The target is a bacterial arsenate reductase: MPQVQFIHYPKCSTCRNAKKYIESKGFQVQERHIVDEPLNKQELRDLIAKSGLDIRKWFNTSGQKYRELGLKDKIGSMSEDELITLLVSDGMLVKRPVIRYGDRVTVGFKQEAVDQVLQA

The starting binder is a nanobody, numbered sequentially rather than by an antibody scheme: EVQLVESGGGLVQPGGSLTLSCAASGFTFSTYALAWYRQAPGKKRELVAYIMTGGGTIYMKSVKGRFTISRDNAKNSVYLQMNSLRAEDTAVYYCAALSLTSDDDYWGQGTLVTVSS

Computed backbone of the complex, before any changes:
């Protein structure tokens, strides 16, 4: 039974659209709430490594918390360890959905990127 | 034994100032990021200010320009200078030490700040 790990904020329309897309491809989603079931640092490091993406792409840059903390001017000079610590401190800073299938991970919803993650 | 002990809270008039202190022991202070959080009763805890191991700082927008976080690694202490206090700043303030490399984060018990005429 193909299951996809799906870390999301349920009220986010992008997350709802991504879930529908994944299910339309014949996959079941295993949902995890980004705020109520937060990632720890070890989990986040593993997911980022599997994504192959720069850690700065893991920030929800359109989010209110990101703007409230003024992170646009700060994240370019922070170390990866500092960025991990900040992302774990508030799940609303994390870009969503986080989609994992096996050893492949992506964040956000771009259909091409999701297709690559789901590819057997 | 790890301890983080906040002090300096109290009752202050609007426009007034307070300095919060947090004394730490039981861990290698210089390798942790330090933060002040606050929580009003029945409300979500929120990050107020964050200071990195290298001294860089992040402030929530509503306190930037009024509050200053600083650290003294020789004294194992982190401070929050709070100026131009407003009623909205009333909360229990918590000191936190955040590991950069592990999930071993530490929290103080909190100190109450009340801003009221």
């Amino acid at each position: 039974m193909p299951q996809v790990q799906f870390i999301h904020y349920p009220k986010c329309s992008t997350c709802r659209n991504a879930k529908k897309y994944i299910e339309s491809k014949g996959f079941q989603v295993q949902e995890r709430h980004i705020v109520d079931e937060p990632l720890n640092k070890q989990e986040l490091r593993d997911l980022i490594a599997k994504s192959g993406l720069d850690i700065r792409k893991w920030f929800n840059t359109s989010g209110q918390k990101y703007r409230e903390l003024g992170l646009k001017d700060k994240i370019g000079s922070m170390s990866e360890d500092e960025l991990i610590t900040l992302l774990v401190s508030d799940g609303m800073l994390v870009k969503r959905p986080v989609i994992r299938y096996g050893d492949r991970v992506t964040v956000g919803f771009k259909q091409e990127a999701v297709d690559q993650v789901l590819q057997a | 034994e790890v301890q983080l002990v906040e002090s300096g809270g109290g009752l202050v008039q609007p426009g007034g100032s307070l300095t919060l202190s947090c004394a730490a022991s039981g861990f290698t202070f210089s390798t942790y990021a330090l933060a002040w959080y606050r929580q009003a009763p029945g409300k979500k805890r929120e990050l107020v200010a964050y200071i990195m191991t290298g001294g860089g700082t992040i402030y929530m927008k509503s306190v930037k320009g009024r509050f200053t976080i600083s650290r003294d690694n020789a004294k194992n202490s982190v401070y929050l200078q709070m100026n131009s206090l407003r009623a909205e700043d009333t909360a229990v303030y918590y000191c936190a030490a955040l590991s950069l490399t592990s999930d071993d984060d530490y929290w103080g018990q909190g100190t109450l700040v009340t801003v009221s005429s």

All structures and outcomes here are computer predictions, based on how a model scores the interface, and none has been measured.

The first trial makes the mutation Tyr59Glu in the binder's CDR2, which is predicted to be neutral. The tyrosine only grazes target Glu68 and Leu69, and the glutamate does the same. A position this peripheral probably has little to lose when an aromatic ring gives way to a charge. The starting design remains the parent, the best design so far, on which the next trial is built.

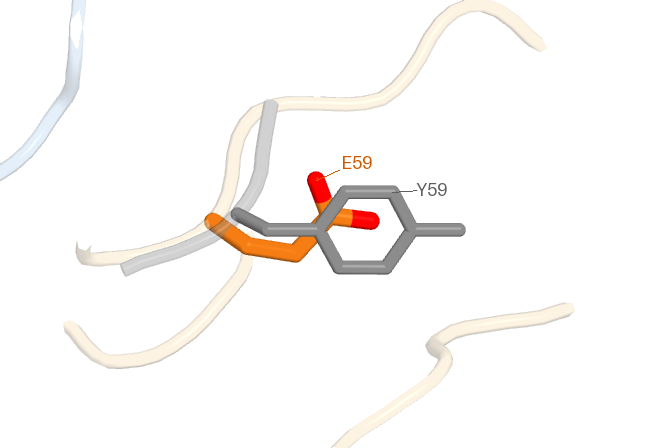
Tyr59Glu, with the old side chain gray and the new one orange; target residues, blue in other close-ups, are too distant to be drawn. Each close-up shows one of several predicted models, with close polar atoms joined by dashes; a bond that most other predictions lack is treated as absent in the text.

Leu100Ile, in CDR3, is expected to reduce affinity greatly. In the parent, Leu100 rests against Glu82 and Thr85 on a target helix, while its backbone hydrogen-bonds to target Arg45. The variant cannot be placed reliably on the target. Isoleucine is the same size as leucine but branches nearer the backbone, which may disturb the loop in this sequence context.

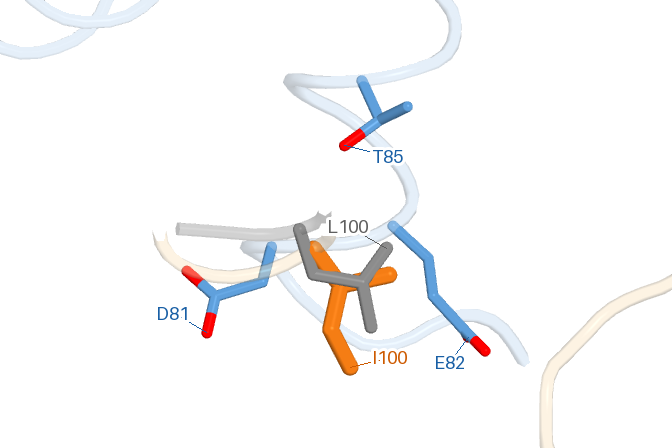
Leu100Ile beside target Asp81, Glu82 and Thr85.

With Leu100Asp, the modelled interface deteriorates sharply. No dependable binding arrangement replaces the leucine's contacts. Aspartate removes nonpolar surface and would bring a negative charge close to target Asp81 and Glu82, so lost packing and repulsion are both plausible causes.

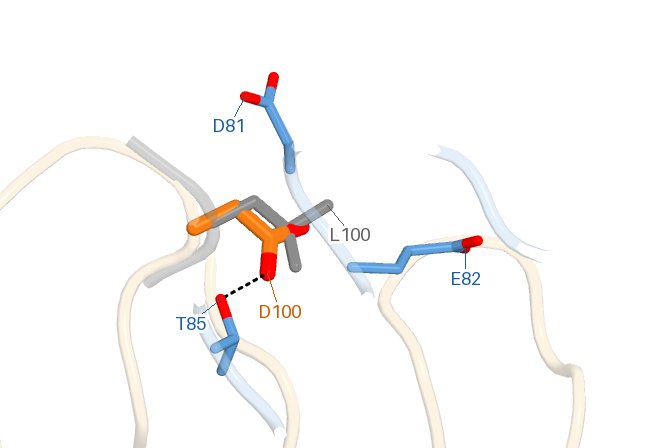
Leu100Asp with target Asp81, Glu82 and Thr85.

The combination Tyr50Arg/Tyr59Met/Ser99Tyr/Asp103Ala is far inferior by the score. In the parent's CDR2, Tyr50 lightly brushes target Glu82 and Thr85, and Tyr59 is similarly marginal. In CDR3, the Ser99 backbone hydrogen-bonds to target Lys41 and Thr85, while Asp103 lies against Asn40 and Lys41 and bonds to the latter's backbone. An alanine side chain cannot make that bond, but the variant's placement is uncertain and no single mutation can be blamed.

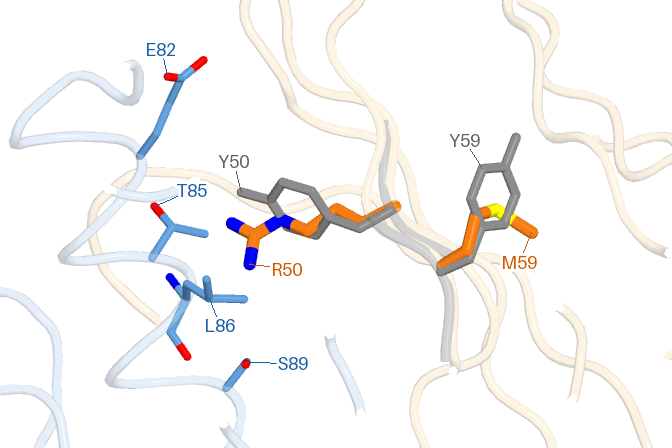
Tyr50Arg and Tyr59Met overlaid on the parent's pose, with target Glu82, Thr85, Leu86 and Ser89.

Ile58Leu/Ser99Tyr is predicted to be strongly deleterious. Ile58, in CDR2, nestles among target Leu69, Leu71, Lys74 and Met78, a largely hydrophobic patch; the variant has no well-defined pose to compare. This trial shares Ser99Tyr with the previous one, suggesting that a bulky ring fits poorly where the binder's backbone approaches target Lys41, although neither trial isolates it.

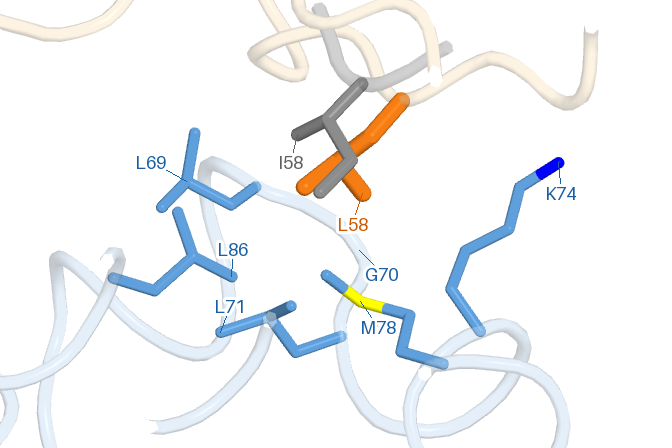
Ile58Leu among target Leu69, Leu71, Lys74, Met78 and Leu86.

Next, Met52Lys/Thr57Gln/Ile58Thr/Asp103Leu is expected to reduce affinity substantially. In the parent's CDR2, Met52 lies against target Met78 and Glu82, and the Thr57 backbone bonds to target Lys74. The mutations make the packing residues at 52 and 58 more polar and remove the hydrogen-bonding side chain at 103. Any of these could matter, and the modelled complex is too uncertain to distinguish them.

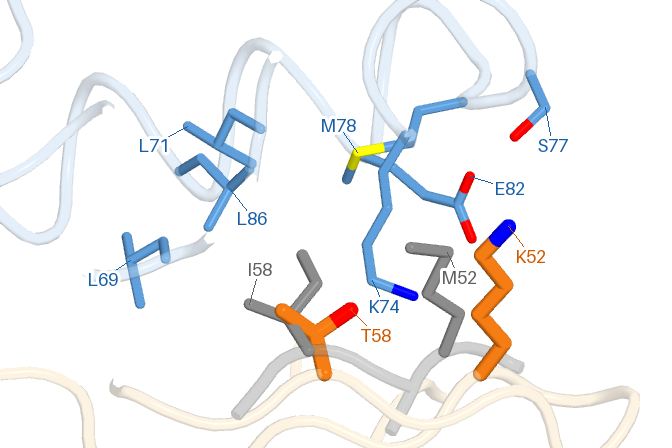
Ile58Thr and Met52Lys with target Leu69, Leu71, Lys74, Met78, Glu82 and Leu86.

Gly54Ser/Asp103Asn leaves the modelled interface about as good as before, and the parent is retained. In CDR2, Gly54 has no persistent contact, and serine just reaches target Glu82. Asn103 no longer leans on target Lys41, but preserves the bond to its backbone and the contact with Asn40. Hydrogen bonding may therefore matter more than negative charge at position 103.

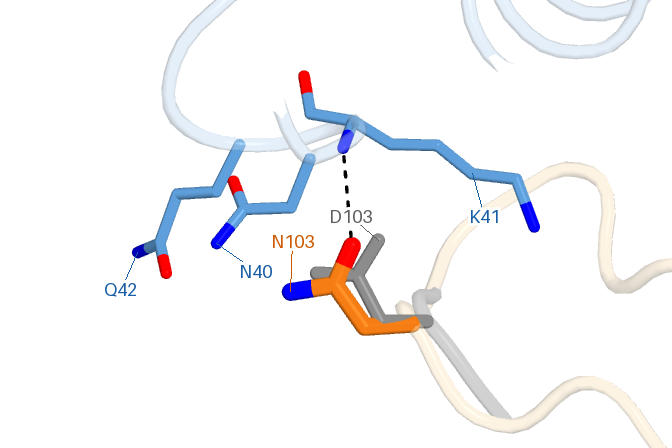
Asp103Asn beside target Asn40, Lys41 and Gln42.

The variant Thr57Ile/Leu98Met/Ser102Asp/Asp103Gly is inferior by the score. It alters the CDR2 residue that bonds to target Lys74, along with much of the CDR3 contact surface: Leu98 meets target Thr85, the Ser102 backbone bonds to target Lys41, and Asp103 engages Asn40 and Lys41. Glycine might loosen the loop, but without a trustworthy pose the cause stays unresolved.

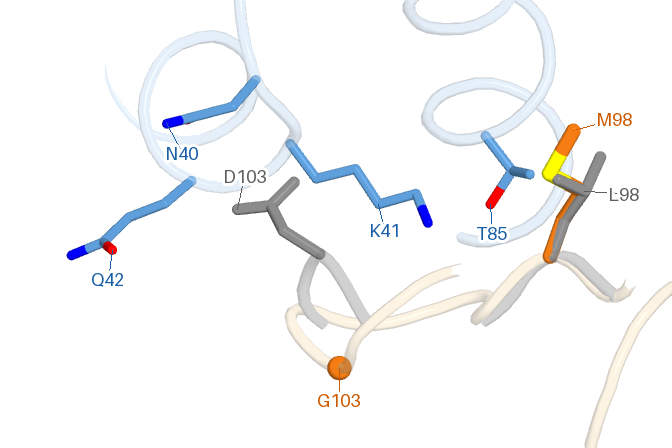
Asp103Gly and Leu98Met overlaid on the parent's pose, with target Asn40, Lys41, Gln42 and Thr85.

Met52Leu is predicted to be deleterious. Leucine touches the same target residues as methionine, Met78 and Glu82, so the contacts do not explain the result. The longer, unbranched methionine may simply follow this surface more closely.

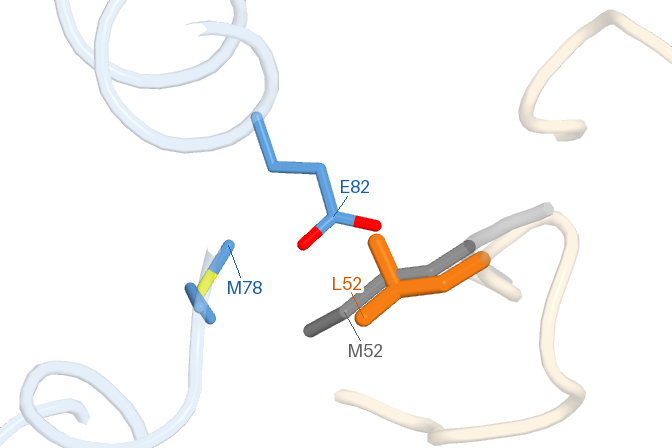
Met52Leu with target Met78 and Glu82.

With Leu100Asn, the modelled interface deteriorates. The leucine's packing against target Glu82 and Thr85 gives way to an ill-defined complex. Because asparagine is uncharged, repulsion cannot account for every loss at this position. Together with the isoleucine and aspartate trials, this suggests that both nonpolar character and shape count in this parent.

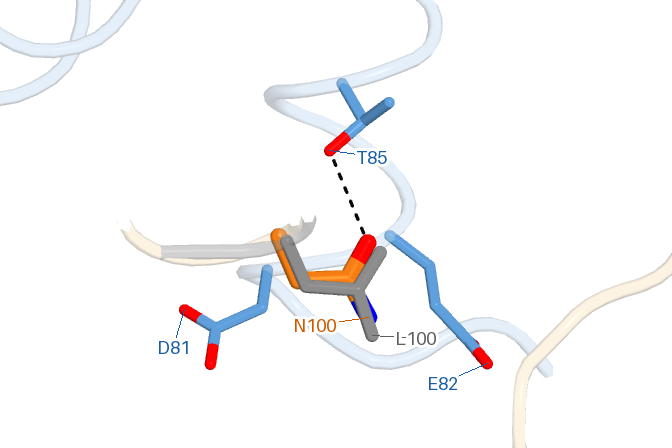
Leu100Asn near target Asp81, Glu82 and Thr85.

Ser99Asn, one position earlier in CDR3, is expected to enhance affinity. The residue keeps its backbone hydrogen bond to target Lys41 and loses the one to Thr85, so no added contact accounts for the gain. Asparagine may favor a loop conformation that suits the site. This variant becomes the parent.

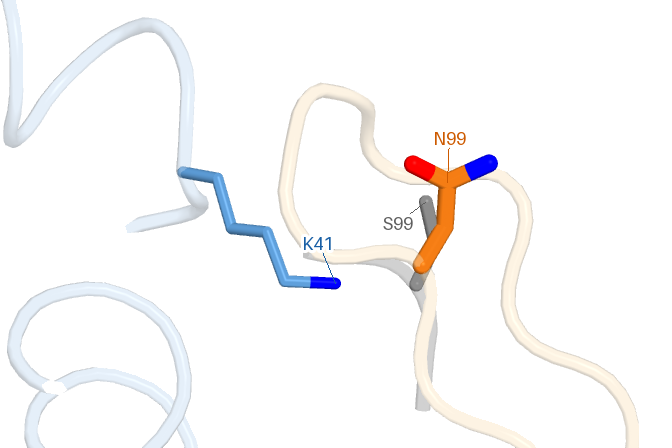
Ser99Asn beside target Lys41.

Ile58Tyr is far inferior to the new parent by the score. Isoleucine sits against target Leu69, Leu71 and Met78, whereas the tyrosine variant finds no convincing placement. The likely difficulty is that a large, rigid ring with a polar tip does not fit a patch suited to a compact aliphatic group.

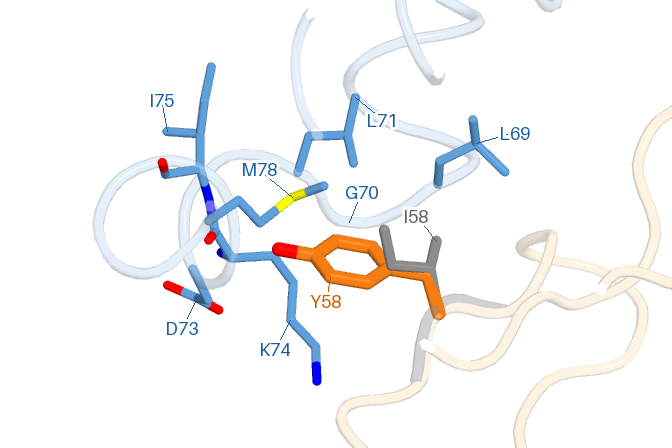
Ile58Tyr overlaid on the parent's pose, with target residues including Leu69, Leu71, Lys74 and Met78.

Asp105Glu, in CDR3, is predicted to be strongly deleterious. Aspartate forms a salt bridge with target Lys41, but glutamate makes no lasting target contact. The backbone hydrogen bond of binder Leu100 also switches from target Arg45 to Thr85, suggesting that the loop shifts. Conserving charge is not enough here: an extra methylene group apparently puts the carboxylate out of position.

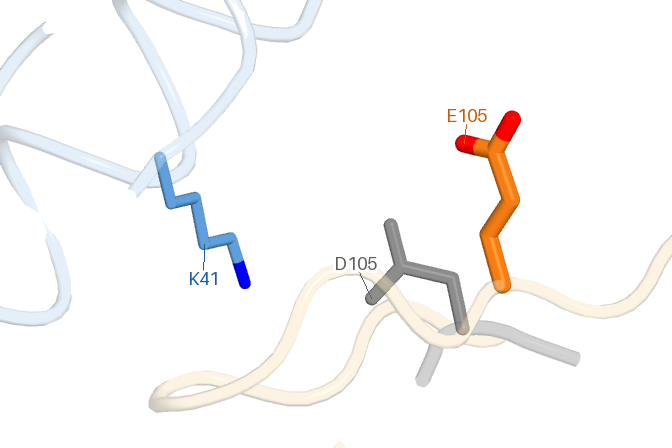
Asp105Glu with target Lys41.

With Tyr32Phe/Leu100Ile, the modelled interface improves. Position 32, in CDR1, makes no sustained contact as either residue. Ile100 retains the backbone bond to target Arg45 and the contact with Thr85, and lies against Asp81 in place of Glu82. Leu100Ile alone is strongly deleterious in the starting design's model, so its effect seems to depend on Asn99, Phe32 or both. Both new mutations are carried forward.

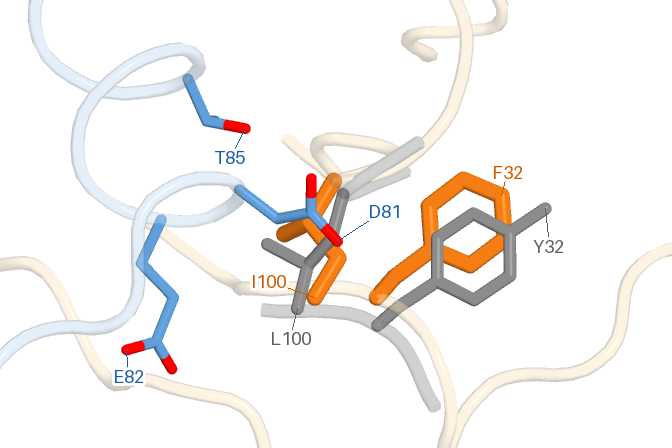
Leu100Ile and Tyr32Phe, with target Asp81, Glu82 and Thr85.

Asn99Ser/Ile100Leu, which restores the starting CDR3 while keeping Phe32, is expected to reduce affinity. Ser99 regains its backbone bond to target Thr85, and Leu100 touches target Glu82 as well as Asp81 and Thr85. These added contacts do not explain a decline. The comparison does show that Asn99 and Ile100, as a pair, contribute something beyond Phe32 alone, and the parent keeps them.

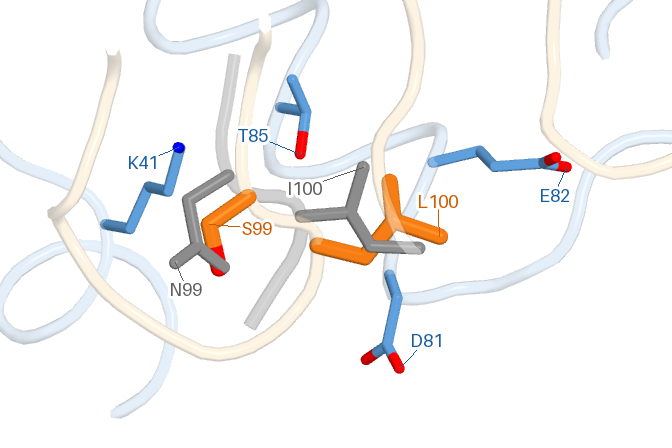
Ile100Leu and Asn99Ser with target Lys41, Asp81, Glu82 and Thr85.

Thr57Ala, in CDR2, is inferior by the score. The backbone hydrogen bond to target Lys74 survives, leaving no lost contact to explain the outcome. Threonine's branched side chain may help hold the local backbone in shape.

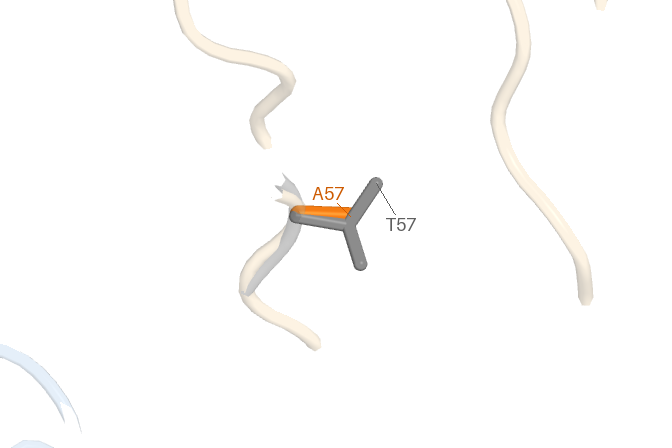
Thr57Ala, with no target residue near enough to be drawn.

Thr31Gly/Ala33Leu/Thr57Ala/Ile58Leu is predicted to be beneficial. In CDR1, position 31 still has no stable contact, but Leu33 reaches target Thr85 and Leu86, which alanine does not. Ala57 now only skims target Lys74. Leu58 keeps the isoleucine's contacts with target Leu69, Leu71, Lys74 and Leu86, but loses Met78.

The effects spread further. Binder Tyr50 gains packing against target Leu86 and a hydrogen bond to Ser89, and framework Met60 reaches target Lys65. Meanwhile, binder Lys61 loses its backbone bond to target Glu68, and Ile100 leaves target Thr85. New hydrophobic packing by Leu33 is an attractive explanation, especially as Thr57Ala is unfavorable alone, but no variant isolates it. All four mutations are kept.

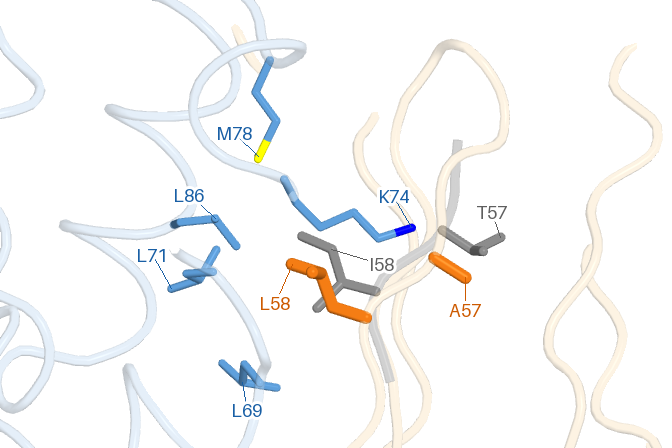
Ile58Leu and Thr57Ala with target Leu69, Leu71, Lys74, Met78 and Leu86.

With Thr53Arg/Leu98Ser, the modelled interface deteriorates severely. In the parent, Thr53 of CDR2 hydrogen-bonds to target Glu82 through both backbone and side chain, and Leu98 rests on target Thr85. The variant's position on the target is unresolved. Arginine complements glutamate in charge but may be too long for this close arrangement, while serine gives up nonpolar surface. Either mutation could be responsible, and neither is retained.

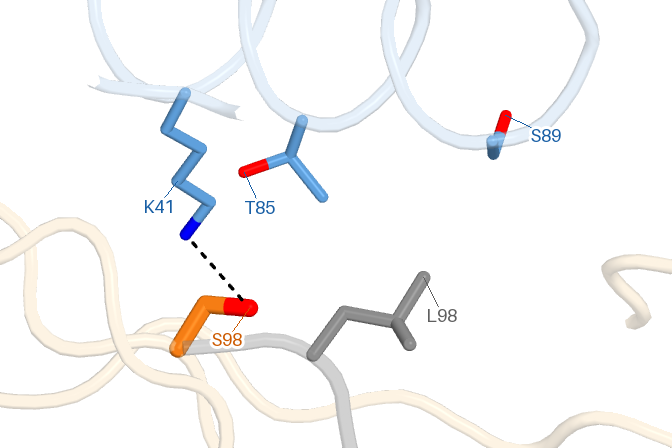
Leu98Ser with target Lys41, Thr85 and Ser89.

The best design overall carries Thr31Gly/Tyr32Phe/Ala33Leu/Thr57Ala/Ile58Leu/Ser99Asn/Leu100Ile. It is far superior to the starting design by the score, and its interface is predicted with confidence. Its sequence is: EVQLVESGGGLVQPGGSLTLSCAASGFTFSGFLLAWYRQAPGKKRELVAYIMTGGGALYMKSVKGRFTISRDNAKNSVYLQMNSLRAEDTAVYYCAALNITSDDDYWGQGTLVTVSS

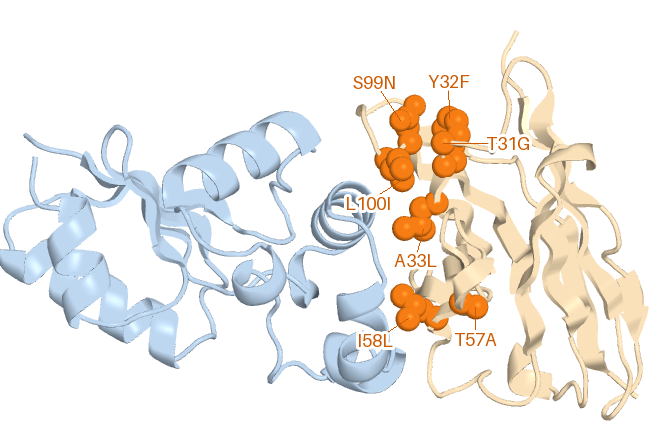
The final complex, with the target pale blue, the binder pale orange and side chains that differ from the start as orange spheres.

The predictions favor a binder that combines fitted hydrophobic packing with precise polar contacts. Binder position 58 suits a medium-sized aliphatic residue, isoleucine or, in the final context, leucine, against target Leu69, Leu71 and Leu86. Framework Leu47 and Met60 also cover target Leu69. Methionine is preferred to leucine at 52, facing target Met78. Along the target helix from Glu82 to Ser89, the best design uses Leu33, Tyr50 and Leu98 for packing, and the hydroxyl groups of Tyr50 and Thr53 for hydrogen bonds.

Around target Lys41, the predictions favor backbone hydrogen bonds from binder positions 99 and 102, aspartate or asparagine at 103, and aspartate at 105 for the salt bridge. Position 100 is best kept aliphatic, with isoleucine favored in the company of Asn99 and Phe32. They disfavor aspartate or asparagine at 100, glutamate at 105, tyrosine at 58 and probably at 99, and the joint replacement of Thr53 and Leu98 by arginine and serine. Even conservative mutations can change predicted affinity greatly at this site, so each is best judged in the sequence that will carry it.